# Side-chain replacements in a nanobody against a tail assembly chaperone

Target, a tail assembly chaperone: MNADKFNRVIEEQLDRSSNVLLKKSTEYATDTDRLHNFKVAAALQGCDAKKALQGMMAKHTVSIYDMCNSNDIFGEEMWNEKITDHINYLLLLQAVVTEEREKMQEDPTATALESAVAYAE

Starting nanobody, numbered sequentially along its chain: QVQLQESGGGLVQAGDSLRLSCAASGRTSSIETMGWFRQAPGKEREFVAASSLTTKYADSVKGRFTISRNNAKNTVYLQMNSLKPEDTAVYYCVASDWILLYLAYYGEKYDYWGQGTQVTVSS

A model of the two together, with the target as the first chain:
Amino acid sequence: MNADKFNRVIEEQLDRSSNVLLKKSTEYATDTDRLHNFKVAAALQGCDAKKALQGMMAKHTVSIYDMCNSNDIFGEEMWNEKITDHINYLLLLQAVVTEEREKMQEDPTATALESAVAYAE
Amino acid sequence: QVQLQESGGGLVQAGDSLRLSCAASGRTSSIETMGWFRQAPGKEREFVAASSLTTKYADSVKGRFTISRNNAKNTVYLQMNSLKPEDTAVYYCVASDWILLYLAYYGEKYDYWGQGTQVTVSS
């Protein structure tokens, strides 16, 4: 695959992912929290949001592995859907991890504990 | 259906400024990207600028042209400063129902096209 064709394939995927996550953002999430569904799932499971996201992402990971190992031929639309779903869960994971890191920096108790652990070795 | 109407074209001298406007009408709530293409005599249509989540510019117009958008009026503007004879073209307003970021440069990704407005820059 030449460089121009390769670049076009990547550009199409990046715009596809953006249109799923960013287009009509007010229709799919609360106006105040794009991570609402993961926080609700985390609360229901008694875990943090990144563990809840991991659980929701697992089926998309399995779907990609199953498609790659299958002898069946899948159409372009199915590949685009499954690849986009998997990429988008990783993008959402980036958002969850970013928010959790910022919350830990705002909590002096968590910051003090992190420093104590670092010096205990 | 979306209709696009350009205005503000004309004849100017090199170094002058000109502001193009484009008003969208019809089912405009679905529009995510608006922008501008141009076609000089004897040349293919080329990308000028687009406004979506970010702004994009053709290298030939960076620093001289500024795209802006009024979503309440469904209107996009192109402020063209330091105009050159090479900027002489028919300028087309374009719009897409898709957020175009990496694909903003490709004309086939735009669902709606205006009739064009002539810009002529004399020496």
């Amino acid at each position: 695959m030449n460089a121009d064709k390769f670049n076009r394939v990547i550009e199409e995927q990046l715009d596809r992912s953006s249109n799923v996550l960013l287009k009509k953002s007010t229709e799919y999430a609360t106006d105040t929290d794009r991570l609402h569904n993961f926080k609700v799932a985390a609360a229901l499971q008694g875990c943090d949001a990144k563990k809840a996201l991991q659980g929701m992402m697992a089926k998309h990971t399995v779907s990609i592995y199953d498609m790659c190992n299958s002898n069946d031929i899948f159409g372009e639309e199915m590949w685009n859907e499954k690849i986009t779903d998997h990429i988008n869960y990783l993008l959402l994971l980036q958002a969850v991890v970013t928010e959790e890191r910022e919350k830990m920096q705002e909590d002096p108790t968590a910051t003090a504990l992190e420093s104590a652990v670092a010096y205990a070795e | 259906q979306v209709q696009l109407q350009e205005s503000g074209g004309g004849l100017v001298q090199a170094g002058d400024s000109l502001r193009l406007s484009c008003a969208a009408s019809g089912r405009t709530s679905s529009i995510e990207t608006m922008g501008w293409f141009r076609q000089a005599p004897g040349k293919e249509r080329e990308f000028v600028a687009a406004s979506s989540l970010t702004t994009k510019y053709a290298d030939s117009v960076k620093g001289r042209f500024t795209i802006s958008r009024n979503n309440a009026k469904n209107t996009v503007y192109l402020q063209m400063n330091s105009l050159k004879p090479e900027d002489t073209a028919v300028y087309y307003c374009v719009a897409s129902d898709w957020i175009l970021l990496y694909l903003a440069y490709y004309g086939e990704k735009y669902d709606y096209w205006g009739q064009g407005t002539q810009v002529t820059v004399s020496s």

All structures were computed, and every outcome came from comparing predicted interfaces rather than from measurement.

## Step 1. Positions 99 and 101

Leucine in place of Ile99 and glutamine in place of Leu101, both in the nanobody's CDR3 loop, were predicted to impair binding severely. Ile99 had rested against target Asn19, Leu22 and Lys23, where a helix gives way to a loop, and made a backbone hydrogen bond to Asn19. Leu101 had made a similar bond to target Asp15. The variant could not be placed reliably, leaving the cause unclear, and the starting design remained the current lead.

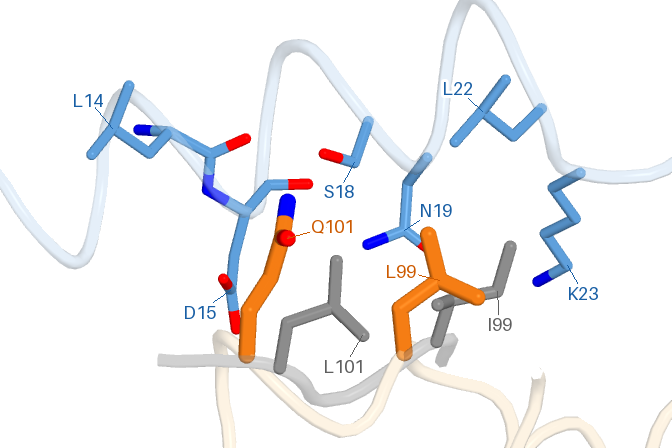
Leucine in place of Ile99 and glutamine in place of Leu101, overlaid on the earlier pose, with old side chains gray, new ones orange and target residues, including Asp15, Asn19 and Leu22, blue. Here and below, any dashes link polar atoms that lie close in one sampled model; the text counts only contacts that most of the models share.

## Step 2. Positions 32, 99 and 102

With aspartate in place of Glu32, tryptophan in place of Ile99 and phenylalanine in place of Tyr102, the design underperformed in silico and was dropped. Glu32, in CDR1, had touched target Lys23, while Tyr102 had lain across Glu11, Leu14 and Asp15 of the target helix. Tryptophan may have been too bulky for the isoleucine site, but no dependable pose emerged to show this.

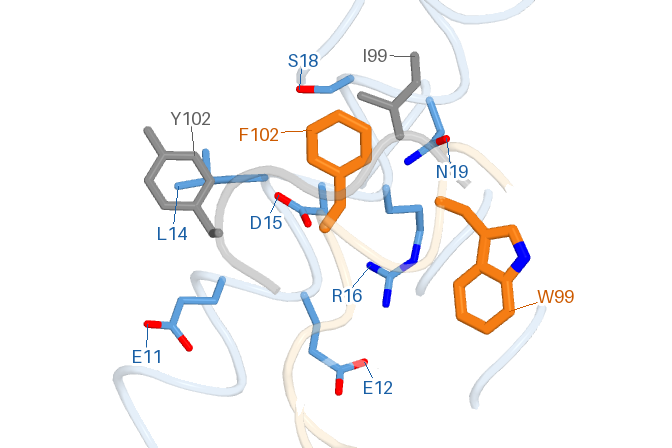
Tryptophan in place of Ile99 and phenylalanine in place of Tyr102, overlaid on the earlier pose near target Glu11, Leu14, Asp15 and Asn19.

## Step 3. Positions 102, 103 and 106

Glutamate in place of Tyr102, tryptophan in place of Leu103 and isoleucine in place of Tyr106 made the modelled interaction much weaker. Leu103 had contacted the target's acidic Glu11, Glu12 and Asp15, and Tyr106 had leaned on target Arg8 while hydrogen bonding to Glu11. Another carboxylate could have been repelled by this patch, although the variant's placement was uncertain. None of the replacements was kept.

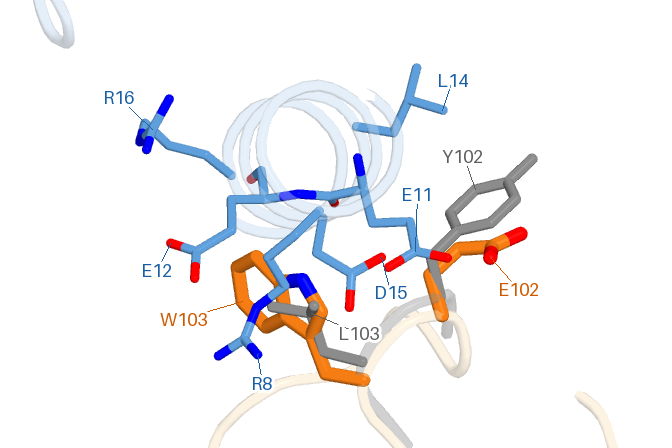
Tryptophan in place of Leu103 and glutamate in place of Tyr102, overlaid on the earlier pose near target Glu11, Glu12 and Asp15.

## Step 4. Positions 102 and 108

Histidine in place of Tyr102, together with aspartate in place of Glu108, was predicted to improve binding. His102 preserved the tyrosine's packing and its backbone bond to target Asp15, and added a side-chain hydrogen bond to that carboxylate. The shorter Asp108 still formed a salt bridge with target Arg8. The added bond may have helped, though the two effects were not separated. Both replacements entered the current lead.

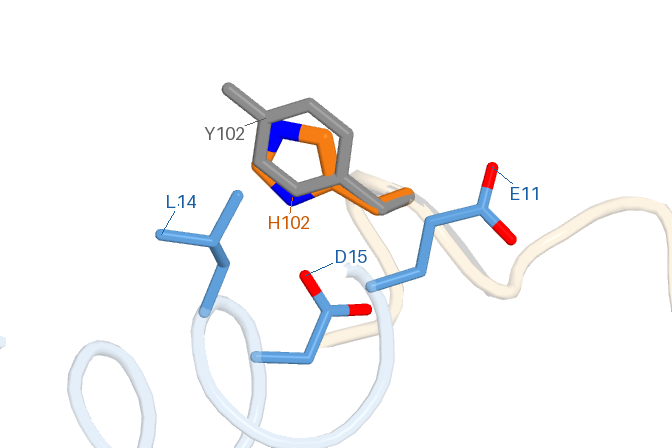
Histidine in place of Tyr102, with target Glu11, Leu14 and Asp15.

## Step 5. Positions 101, 102 and 103

With asparagine in place of Leu101, tyrosine in place of His102 and histidine in place of Leu103, predicted affinity decreased sharply, and the current lead stood. Each replaced residue had made a backbone hydrogen bond to target Asp15. Changing the whole segment may have disturbed its shape around that carboxylate, but the model was too uncertain to define new contacts.

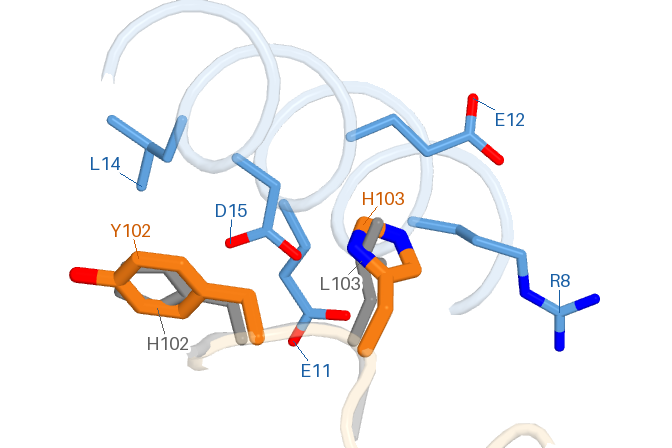
Histidine in place of Leu103 and tyrosine in place of His102, with target Glu11, Glu12, Leu14 and Asp15.

## Step 6. Position 103

The variant with threonine in place of Leu103 outperformed the current lead in silico and succeeded it. Threonine kept the packing against target Glu11, Glu12 and Asp15 and the backbone bond to Asp15, while its hydroxyl gained a hydrogen bond to Asp15. A small donor probably suited this acidic surface better than a hydrocarbon side chain. Elsewhere, binder Lys109 no longer sat near the like charge of target Arg8.

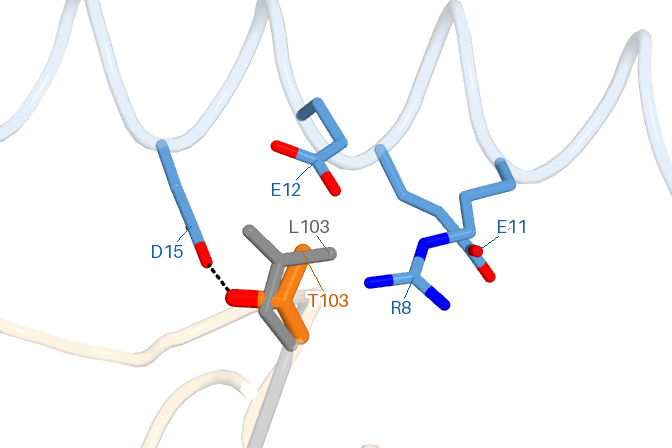
Threonine in place of Leu103, with target Arg8, Glu11, Glu12 and Asp15.

## Step 7. Positions 102 and 109

A design with phenylalanine in place of His102 and glutamate in place of Lys109 was predicted to bind far worse and was discarded. Phe102 reproduced the contacts of His102, which by now lacked its side-chain bond to target Asp15. Lys109 had formed a salt bridge with target Glu12, whereas Glu109 paired with target Arg8 and brought negative charge close to Glu12. The charge reversal was a plausible cause, but was not tested alone.

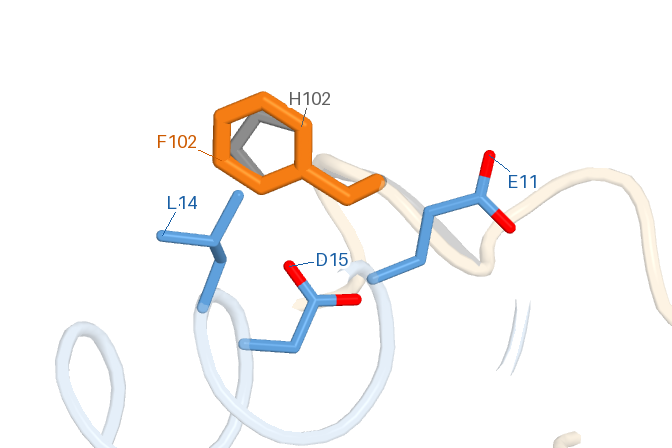
Phenylalanine in place of His102, with target Glu11, Leu14 and Asp15.

## Step 8. Positions 101 and 102

Glutamine in place of Leu101 and tyrosine in place of His102 left predicted affinity essentially unchanged, and the pair was not adopted. Both residues kept their backbone bonds to target Asp15, and binder Ile99 gained contact with target Ser18. Because Gln101 was tolerated here, Leu99 became the likelier source of the loss in step 1, although the surrounding sequence differed.

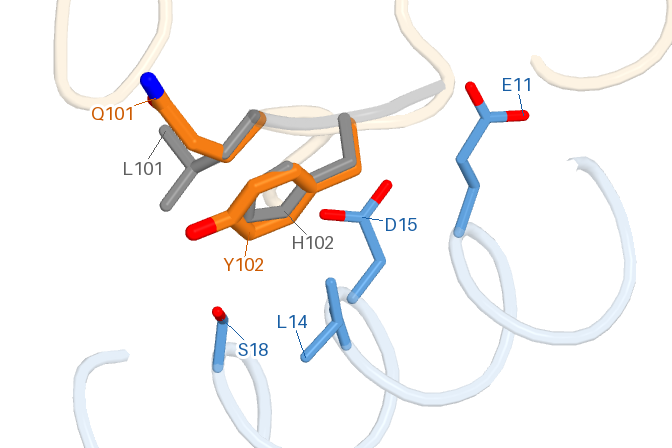
Tyrosine in place of His102 and glutamine in place of Leu101, with target Glu11, Leu14, Asp15 and Ser18.

## Step 9. Position 102

On its own, tyrosine in place of His102 performed on a par with the current lead in silico, so histidine stayed. Either ring covered target Glu11, Leu14 and Asp15 with the backbone bond intact. Any advantage histidine had in step 4 may have faded when it lost its side-chain bond to Asp15.

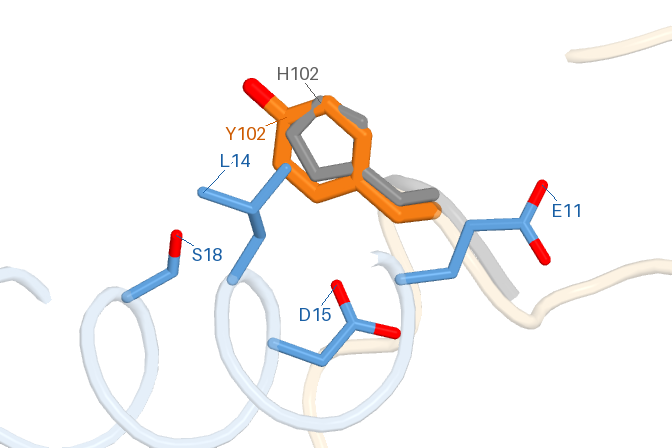
Tyrosine in place of His102, with target Glu11, Leu14, Asp15 and Ser18.

## Step 10. Position 106

With valine in place of Tyr106, the modelled interaction got weaker. Valine still touched target Arg8 but could not supply the hydrogen bond to target Glu11, and the salt bridge between binder Asp108 and Arg8 also disappeared. Tyrosine, which was retained, thus appeared both to bond directly and to support a neighboring charge pair.

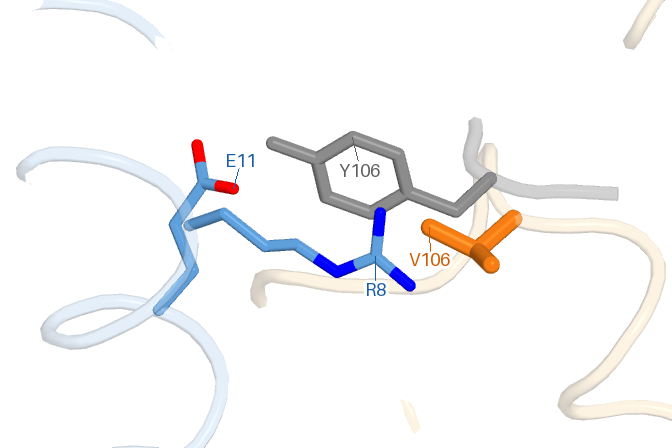
Valine in place of Tyr106, with target Arg8 and Glu11.

## Step 11. Position 105

Arginine in place of Tyr105 made no appreciable difference to predicted binding and was not carried forward. The tyrosine's hydrogen bond to target Glu11 became a salt bridge, suggesting that a neutral donor served this carboxylate about as well as a charged one.

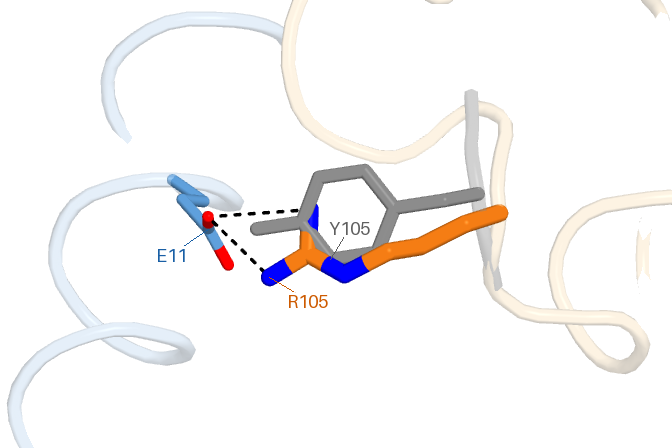
Arginine in place of Tyr105, with target Glu11.

## Step 12. Positions 99, 103 and 106

Glutamate in place of Ile99, alanine in place of Thr103 and isoleucine in place of Tyr106 greatly decreased predicted affinity, leaving the current lead unchanged. The replacements put a charge at a packing position and removed the hydroxyls that had bonded to target Asp15 and Glu11. Any of these could have mattered, and the model settled on no trustworthy arrangement.

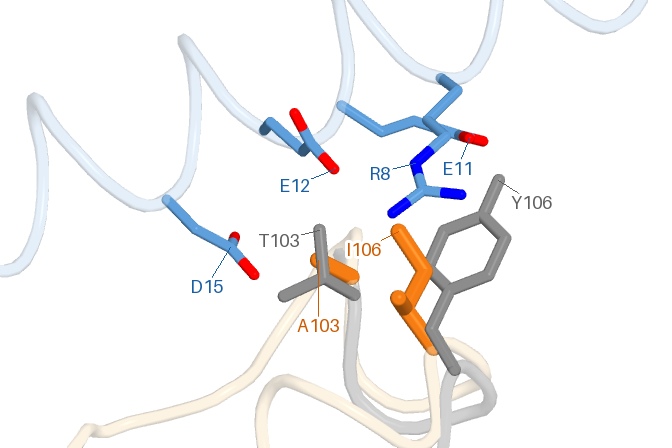
Alanine in place of Thr103 and isoleucine in place of Tyr106, with target Arg8, Glu11, Glu12 and Asp15.

## Step 13. Positions 99 and 103

Carrying phenylalanine in place of Ile99 and aspartate in place of Thr103, the next variant underperformed in silico by a wide margin and was set aside. Its position on the target was unresolved. Aspartate would have faced target Asp15 with a like charge instead of a hydroxyl, and the phenyl ring may have fitted poorly against target Asn19 and Lys23.

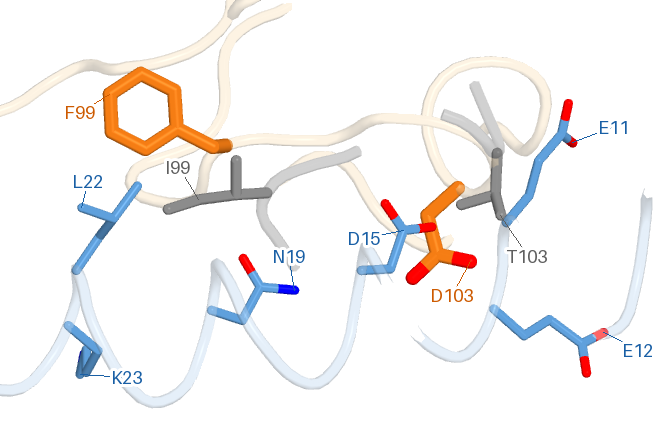
Phenylalanine in place of Ile99 and aspartate in place of Thr103, with target Glu12, Asp15, Asn19 and Lys23.

## Step 14. Position 97

Asparagine in place of Asp97 left the modelled interaction about as strong as before, and aspartate was kept. Asp97 had only grazed target Lys23 in the current lead, whereas Asn97 made a backbone hydrogen bond to it. Aspartate had made that bond in the starting design, so it did not seem to require the amide.

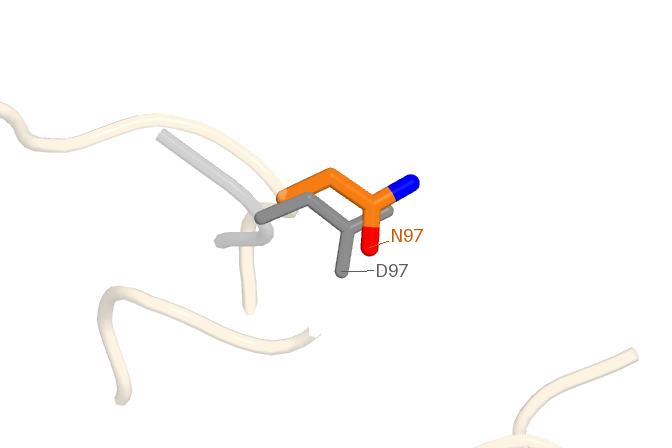
Asparagine in place of Asp97, with no target residue near enough to be drawn.

## Step 15. Positions 98, 100 and 101

With glutamine in place of Trp98, arginine in place of Leu100 and glutamine in place of Leu101, predicted affinity increased, and all three were kept. Gln98 touched target Asn19 as tryptophan had, and its amide added a hydrogen bond. Arg100, like the leucine, only brushed target Asp15, while Gln101 maintained its backbone bond there.

Elsewhere in the binder, Ile99 gained contact with target Ser18, Thr103 lost its packing on Asp15, and Lys109 again approached target Arg8. The new hydrogen bond or added positive charge near the acidic helix may have helped, but no replacement could be credited individually.

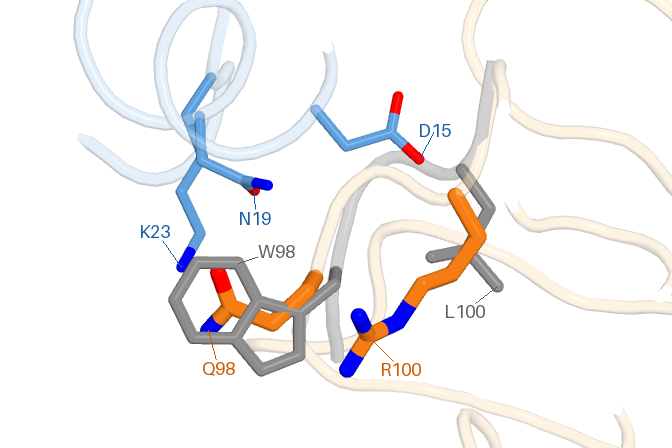
Glutamine in place of Trp98 and arginine in place of Leu100, with target Asp15, Asn19 and Lys23.

## Final design and target preferences

The best design came from step 15 and carried Gln98, Arg100, Gln101, His102, Thr103 and Asp108. It was predicted to bind far better than the starting nanobody, with moderate confidence in the modelled interface.

Final sequence: QVQLQESGGGLVQAGDSLRLSCAASGRTSSIETMGWFRQAPGKEREFVAASSLTTKYADSVKGRFTISRNNAKNTVYLQMNSLKPEDTAVYYCVASDQIRQHTAYYGDKYDYWGQGTQVTVSS

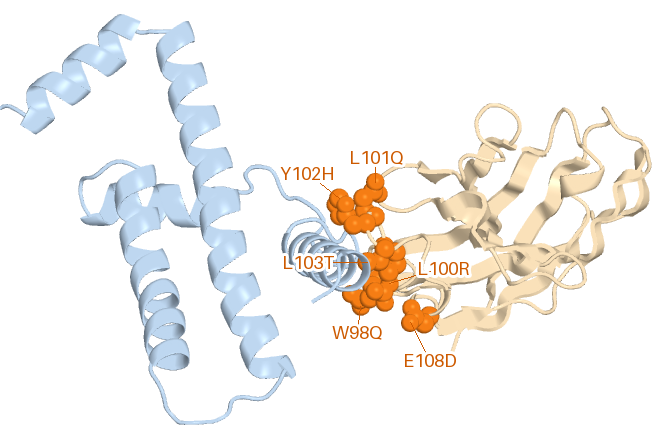
The whole final complex, with the target pale blue, the binder pale orange and side chains that differ from the start as orange spheres.

The predictions favored a CDR3 that offered hydrogen bond donors to the target's acidic helix. Binder positions 101 to 103 held target Asp15 through backbone bonds, with a histidine or tyrosine ring at 102 and a small hydroxyl side chain, threonine, at 103. Binder Tyr106 and either tyrosine or arginine at 105 engaged target Glu11, an acid at 108 paired with target Arg8, and lysine at 109 paired with target Glu12. Toward the target's Asn19 and the following loop, the preferred design used glutamine at 98 and isoleucine at 99, supported by binder Glu32 and Leu53.

The predictions disfavored valine at 106. On less direct evidence, since these changes came only in combinations, they also argued against replacing Ile99, putting large rings at 103, and placing acidic side chains at 102, 103 or 109 beside the target's own carboxylates.